# Nanobody variants against a phage tail assembly protein

The target was a phage tail assembly protein from Gammaproteobacteria. Its binding site was mostly helical, with aromatic and aliphatic side chains among charged ones. All structures and binding effects here were inferred by computation, not measured.

Target sequence: MTQATQDTSEPTLPKWLKLVDESVTVTLKYPTLISGVLTDSLTMRAPSLKDWRASKIAGNGDYEKQELSLFGSLTGLSEVELLTLKFKDYQRLTAGYFRLVEEDDV

Starting nanobody: EVQLLESGGGEVQPGGSLRLSCAASGFSIDDYIMSWYRQAPGKQREWVSTIVYGGFTFYAESVKGRFTISRDNAKNTLYLQMSSLRAEDTAVYYCARSTFAVVYPDPKAVDVWGQGTLVTVKP

Structure prediction before any mutation:
Amino acid sequence: MTQATQDTSEPTLPKWLKLVDESVTVTLKYPTLISGVLTDSLTMRAPSLKDWRASKIAGNGDYEKQELSLFGSLTGLSEVELLTLKFKDYQRLTAGYFRLVEEDDV
Amino acid sequence: EVQLLESGGGEVQPGGSLRLSCAASGFSIDDYIMSWYRQAPGKQREWVSTIVYGGFTFYAESVKGRFTISRDNAKNTLYLQMSSLRAEDTAVYYCARSTFAVVYPDPKAVDVWGQGTLVTVKP
């Protein structure tokens, strides 16, 4: 179980998550109409400090508003468009976010 | 009624191992961000490990290589396998559910806490 030496190869990603150039592409389980276009994947870029600060201001202590602002900036979607996603697909986006921001196996 | 119930804490010698369990009810653990936190006497509650949808796992630097988070969706149970335990691992360990990731690993982002289970590593 425990490995003191980290594997230098990339870990196996779920089939719905692809890491490219400090971005993740998330395949949706439920393709969704976004601005009239049937969309089956979303790309999220790695957040900058500027992105994080802007989201904190927009949230003003409300974690949901903060996250929707941040994810919107990272994916290019509006808050309304993000709220259109099925909950399972929002969870996939969240997993992608964690992969981008965690030190372990980014 | 959403509930988290930890078990498996106890006393252990340095270098020993323990496995913590957290039985969840009222929701499916594979639908949420699930975490372990711990609080040593006189310290703030600190993040230990997280498992997210899709099975990705993340660890605080202090526990990497020693602790493993996992889950059994059929039993709706979260686990923390702890090995190579040290005196500084002595704490109350809490199971946690979160919906939003942006303040992770801040405990303020947790929607549901368990009551905790005590782990004591003897000096």

Numbering ran sequentially along each chain, without an antibody scheme. All mutations were in the binder, and each candidate was compared with its parent sequence, the best design up to that point.

## The binding loops against the target helices

Candidate 1 changed isoleucine 33 to tyrosine, tyrosine 53 to tryptophan and valine 102 to lysine; predicted binding was greatly diminished. Ile33 had touched target Phe98, Tyr53 the target patch around Trp16, and Val102 target Gln66, Glu67 and Leu70. No reliable complex emerged, and the mutations' effects could not be separated.

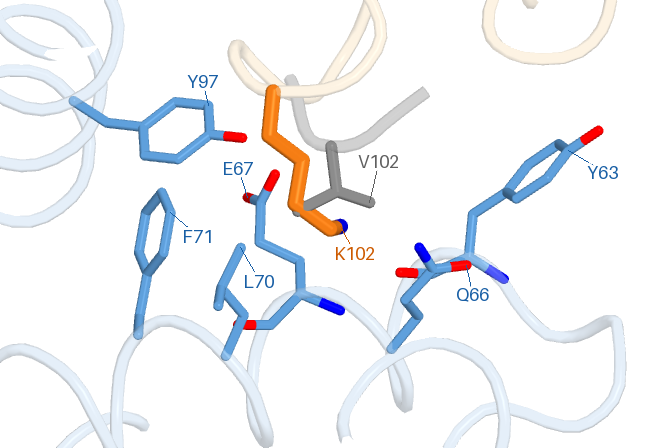
Valine 102 to lysine, overlaid on the parent pose, with the old side chain gray, the new one orange and target residues including Glu67 and Leu70 blue. Here and below, any dashes link polar atoms that lie close in one sampled model; the text goes by what most predictions agree on, which may be fewer bonds.

With phenylalanine 100 changed to tryptophan, modelled binding appeared essentially unaffected. The larger ring kept target Glu64 and Glu67 and reached target Tyr63, but the added contact brought no clear benefit, so the parent was retained.

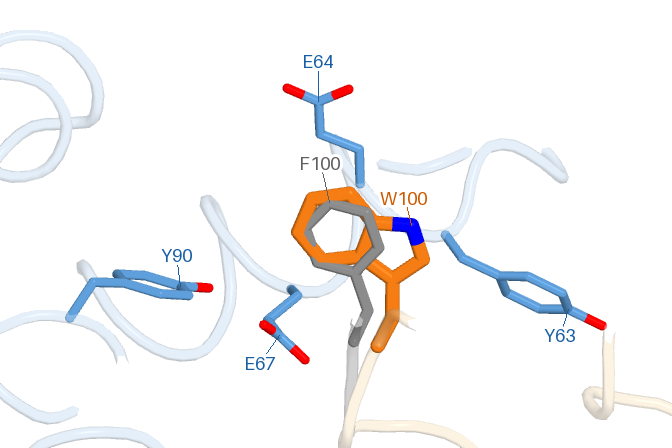
Phenylalanine 100 to tryptophan beside target Tyr63, Glu64 and Glu67.

Candidate 3, aspartate 31 to serine, tyrosine 53 to phenylalanine and alanine 101 to valine, was predicted to bind more loosely than the parent sequence. Serine could not keep Asp31's salt bridge to target Lys88, and valine may have crowded target Tyr97 and Phe98, where Ala101 had rested. The pose was too uncertain to check either explanation.

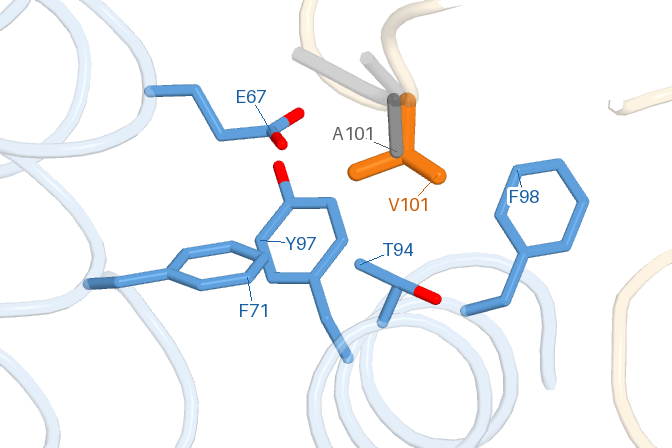
Alanine 101 to valine near target Glu67, Tyr97 and Phe98.

Candidate 4 changed aspartate 31 to asparagine, valine 52 to tyrosine and phenylalanine 58 to methionine; computed binding was diminished. Binder Val52 and Phe58 had both met target Phe98, so reshaping them may have disturbed packing around that ring, though no dependable pose was obtained.

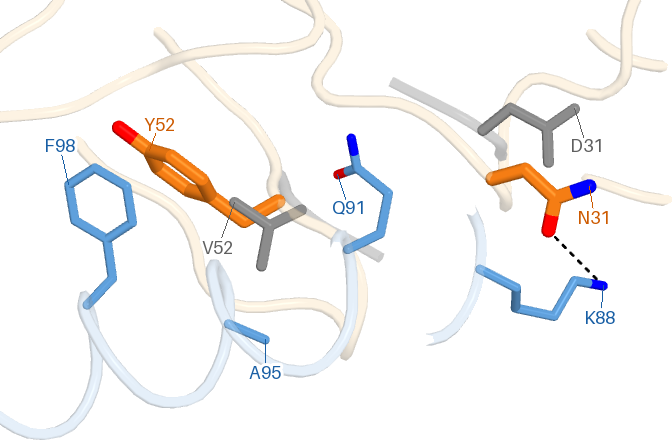
Aspartate 31 to asparagine and valine 52 to tyrosine, with target Lys88, Gln91, Ala95 and Phe98.

With valine 102 to lysine alone, predicted binding appeared greatly diminished. Valine had leaned on target Leu70 while its backbone hydrogen-bonded to target Glu67. The mutant could not be placed reliably. Burying a charge here was probably costly despite the nearby glutamate, which could also account for candidate 1.

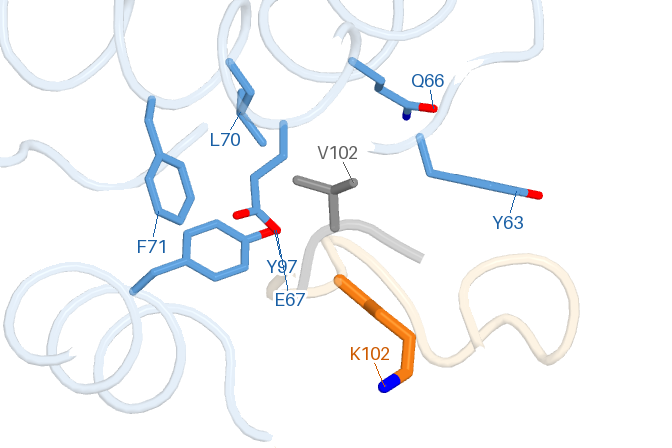
Valine 102 to lysine among target Gln66, Glu67, Leu70 and Tyr97.

Candidate 6, serine 28 to threonine, aspartate 31 to asparagine and isoleucine 33 to leucine, was computed to be about on par with the parent, which was kept. Binder position 28 still made no lasting contact. Asn31 replaced the salt bridge to target Lys88 with a hydrogen bond, and Leu33 maintained contact with target Phe98.

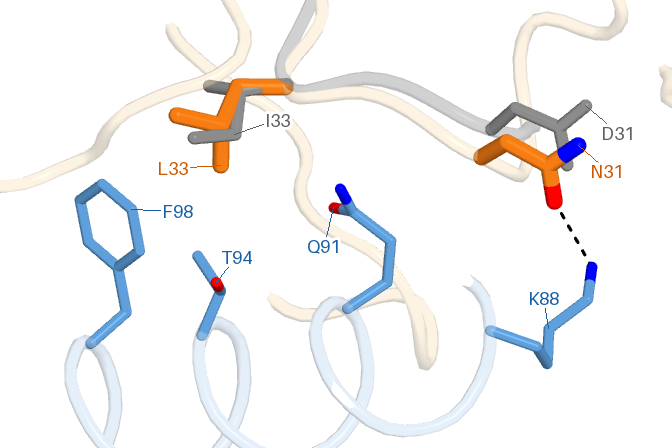
Aspartate 31 to asparagine and isoleucine 33 to leucine, facing target Lys88, Gln91 and Phe98.

Candidate 7 changed valine 52 to tryptophan, alanine 101 to leucine and lysine 108 to leucine; expected binding fell sharply. Val52 and Ala101 had sat against target Phe98, and Lys108 against target Tyr63. Excess bulk around Phe98 was plausible, but there was no trustworthy pose to inspect.

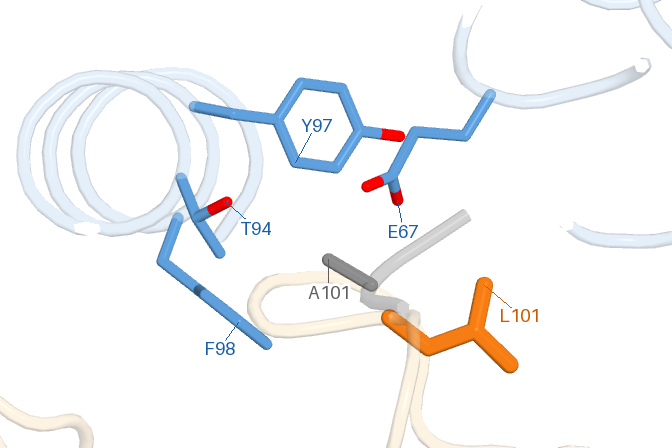
Alanine 101 to leucine, overlaid on the parent pose near target Thr94, Tyr97 and Phe98.

## CDR2 and the neighbouring loops

With tyrosine 53 changed to proline, modelled binding appeared greatly enhanced, and this candidate became the parent sequence. Tyrosine had spanned target Trp16, Lys88, Gln91 and Arg92, whereas proline touched only Gln91. The pose shifted: binder Thr99 reached target Phe87 and binder Val102 reached target Trp52, while binder Phe56 left target Pro14. The compact, rigid proline may have let the other loops seat better.

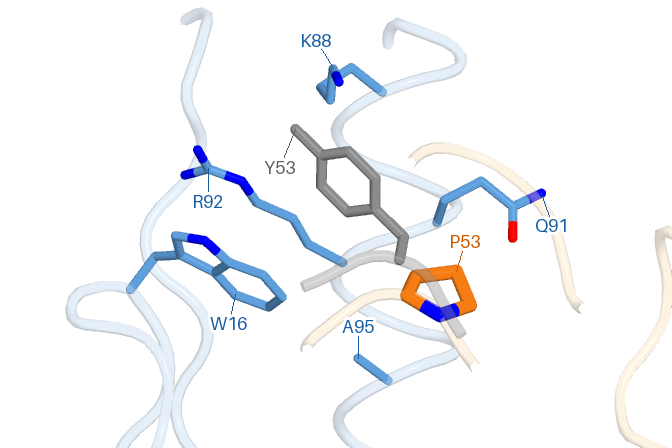
Tyrosine 53 to proline beside target Trp16, Lys88, Gln91 and Arg92.

Candidate 9, phenylalanine 58 to alanine, phenylalanine 100 to methionine and lysine 108 to proline, was predicted to bind far more loosely. Alanine removed a ring that had covered target Phe98 and Glu102, and proline may have distorted CDR3. Without a credible pose, the cause remained open.

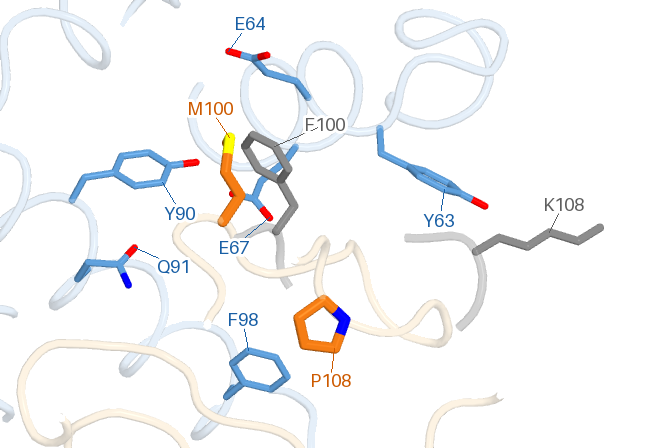
Phenylalanine 100 to methionine and lysine 108 to proline, with target Tyr63, Glu64 and Glu67.

Candidate 10 changed alanine 101 to threonine; computed binding was greatly diminished. Threonine kept alanine's contacts, added a hydrogen bond to target Glu67 and touched target Thr94, while binder Phe56 lost target Ala95. The branched, polar side chain probably fitted this tight space poorly, despite its extra contacts.

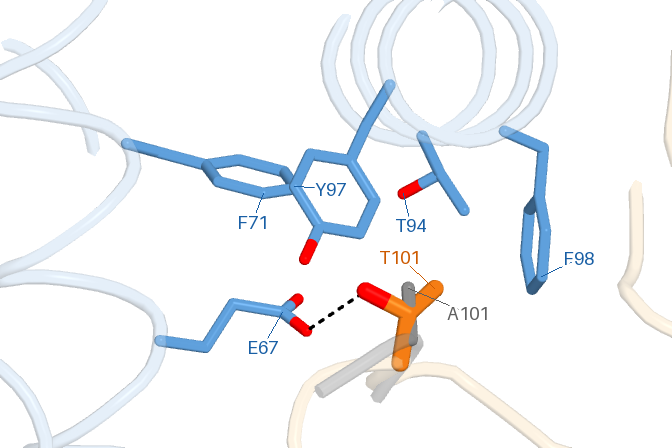
Alanine 101 to threonine among target Glu67, Thr94, Tyr97 and Phe98.

With aspartate 31 to asparagine, isoleucine 33 to leucine and threonine 99 to serine, predicted binding appeared much weaker. Asn31 lost the salt bridge to target Lys88, Leu33 lost target Thr94, and Ser99 lost target Phe87. Both CDR1 mutations had been tolerated in candidate 6, suggesting that the shifted pose or the combination with serine mattered.

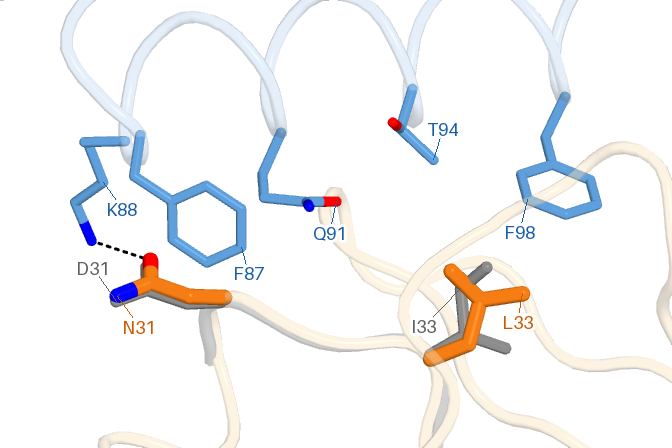
Aspartate 31 to asparagine and isoleucine 33 to leucine near target Phe87, Lys88, Thr94 and Phe98.

## Around target Tyr63, Gln91 and Phe98

Candidate 12, threonine 99 to serine, valine 103 to glycine and proline 105 to asparagine, was predicted to bind more tightly and became the parent sequence. Position 99 traded packing against target Phe87 for a backbone hydrogen bond to target Gln91, while Asn105 made no stable contact. Gly103 only grazed target Tyr63, where valine had rested, but binder Val102 and Asp106 now met that ring, Asp106 with a hydrogen bond. Together, the mutations may have let CDR3 settle differently.

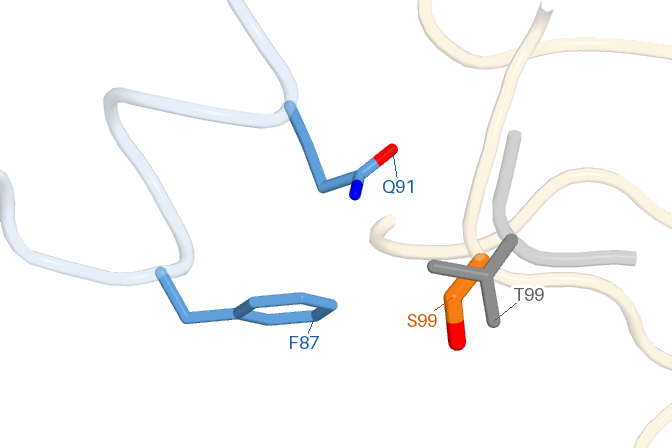
Threonine 99 to serine beside target Phe87 and Gln91.

Candidate 13 changed isoleucine 33 to threonine, proline 53 to methionine and phenylalanine 100 to methionine; modelled binding was diminished. Thr33 largely gave up packing against target Thr94 and Phe98. Met53 reached target Trp16 and Arg92, and Met100 kept phenylalanine's partners. Poorer hydrophobic cover or the loss of proline's rigidity could have been responsible.

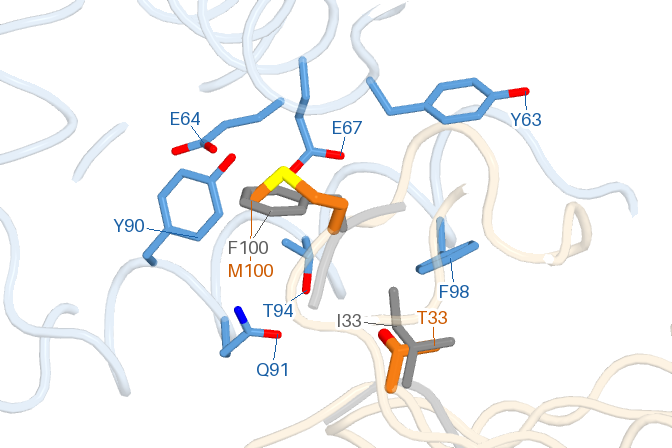
Phenylalanine 100 to methionine and isoleucine 33 to threonine, with target Glu64, Glu67, Thr94 and Phe98.

With aspartate 31 to asparagine, isoleucine 33 to tyrosine and phenylalanine 58 to arginine, computed binding appeared weaker. The pose moved, and Tyr33 hydrogen-bonded to the backbone of target Thr94. The salt bridge to target Lys88 became a hydrogen bond, and Arg58 lost contact with target Glu102 despite their opposite charges.

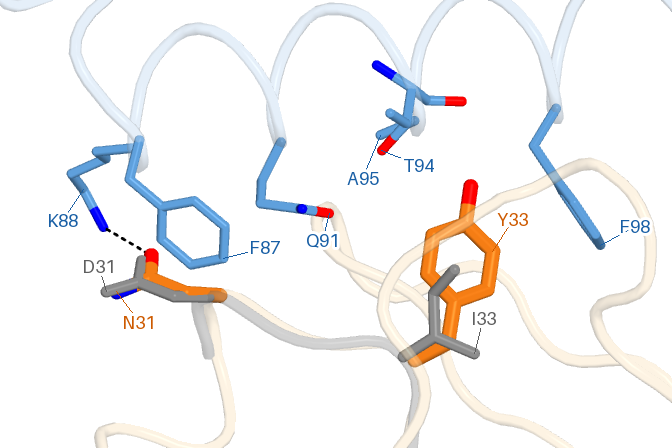
Isoleucine 33 to tyrosine and aspartate 31 to asparagine near target Lys88, Thr94 and Phe98.

Candidate 15, phenylalanine 58 to tyrosine, phenylalanine 100 to leucine and valine 102 to leucine, was expected to bind more tightly and was carried forward. Tyr58 kept target Phe98 and Glu102, and Leu100 exchanged target Tyr90 for Tyr63. Leu102 left target Tyr63 and reached target Leu70 and Tyr97 while keeping Trp52. Better filling of that hydrophobic pocket was plausible, although no mutation was tested alone.

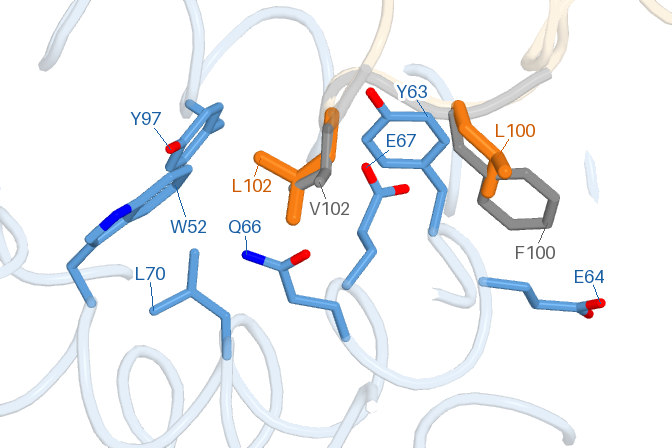
Valine 102 to leucine and phenylalanine 100 to leucine among target Trp52, Tyr63, Leu70 and Tyr97.

Candidate 16 changed aspartate 31 to phenylalanine, proline 53 to tyrosine and threonine 57 to isoleucine; predicted binding was diminished. Phe31 touched target Lys88 without a salt bridge, Tyr53 returned to target Trp16 and Arg92, and Ile57 had no persistent partner. Binder Ile33 and Tyr104 lost packing against target Phe98 and Glu102 respectively, suggesting a wider disturbance.

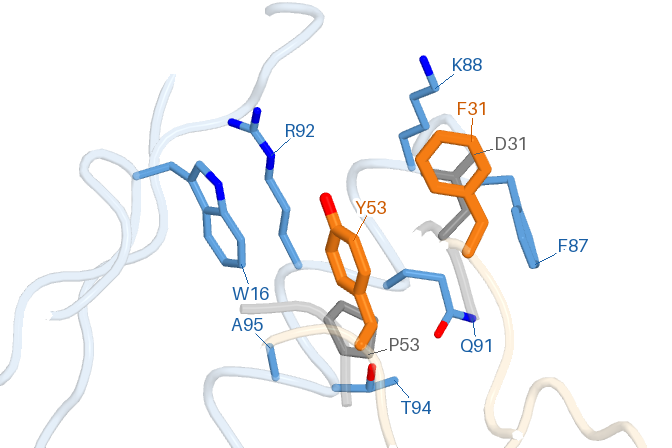
Proline 53 to tyrosine and aspartate 31 to phenylalanine beside target Trp16, Lys88 and Arg92.

## The whole interface

Candidate 15 was the best overall, with a confidently modelled interface and far better predicted binding than the start. It carried Pro53, Tyr58, Ser99, Leu100, Leu102, Gly103 and Asn105.

Final nanobody: EVQLLESGGGEVQPGGSLRLSCAASGFSIDDYIMSWYRQAPGKQREWVSTIVPGGFTYYAESVKGRFTISRDNAKNTLYLQMSSLRAEDTAVYYCARSSLALGYNDPKAVDVWGQGTLVTVKP

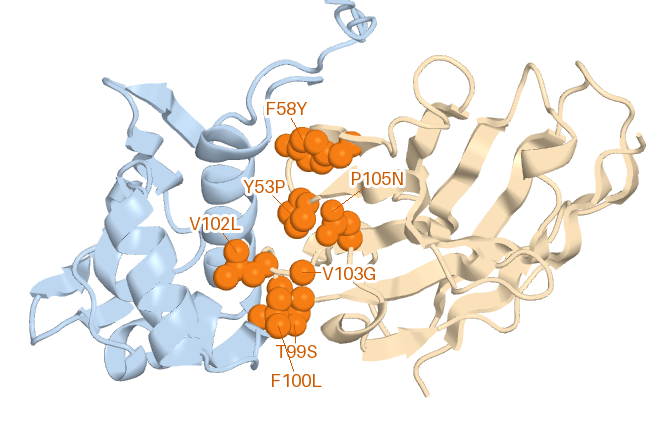
The final complex, with the target pale blue, the binder pale orange and side chains that differ from the start as orange spheres.

The predictions favored a CDR3 held to target Glu67 by the backbone of binder positions 101 and 102, with a small alanine at 101 and an aliphatic residue at 102 reaching target Trp52, Leu70 and Tyr97. Binder position 100 accepted several hydrophobic side chains, while Ser99, Gly103 and Asn105 were favored as a group.

Elsewhere, they favored proline at binder position 53 and nonpolar or aromatic cover of target Phe98 by binder Ile33, Val52, Tyr58 and Tyr104. Binder Asp31 paired with target Lys88 in every parent, though its contribution was never isolated. The clearest binder substitutions to avoid were lysine at 102 and threonine at 101. Bulk at 52 or 101 and loss of the ring at 58 were also disfavored, but were tested only in combinations.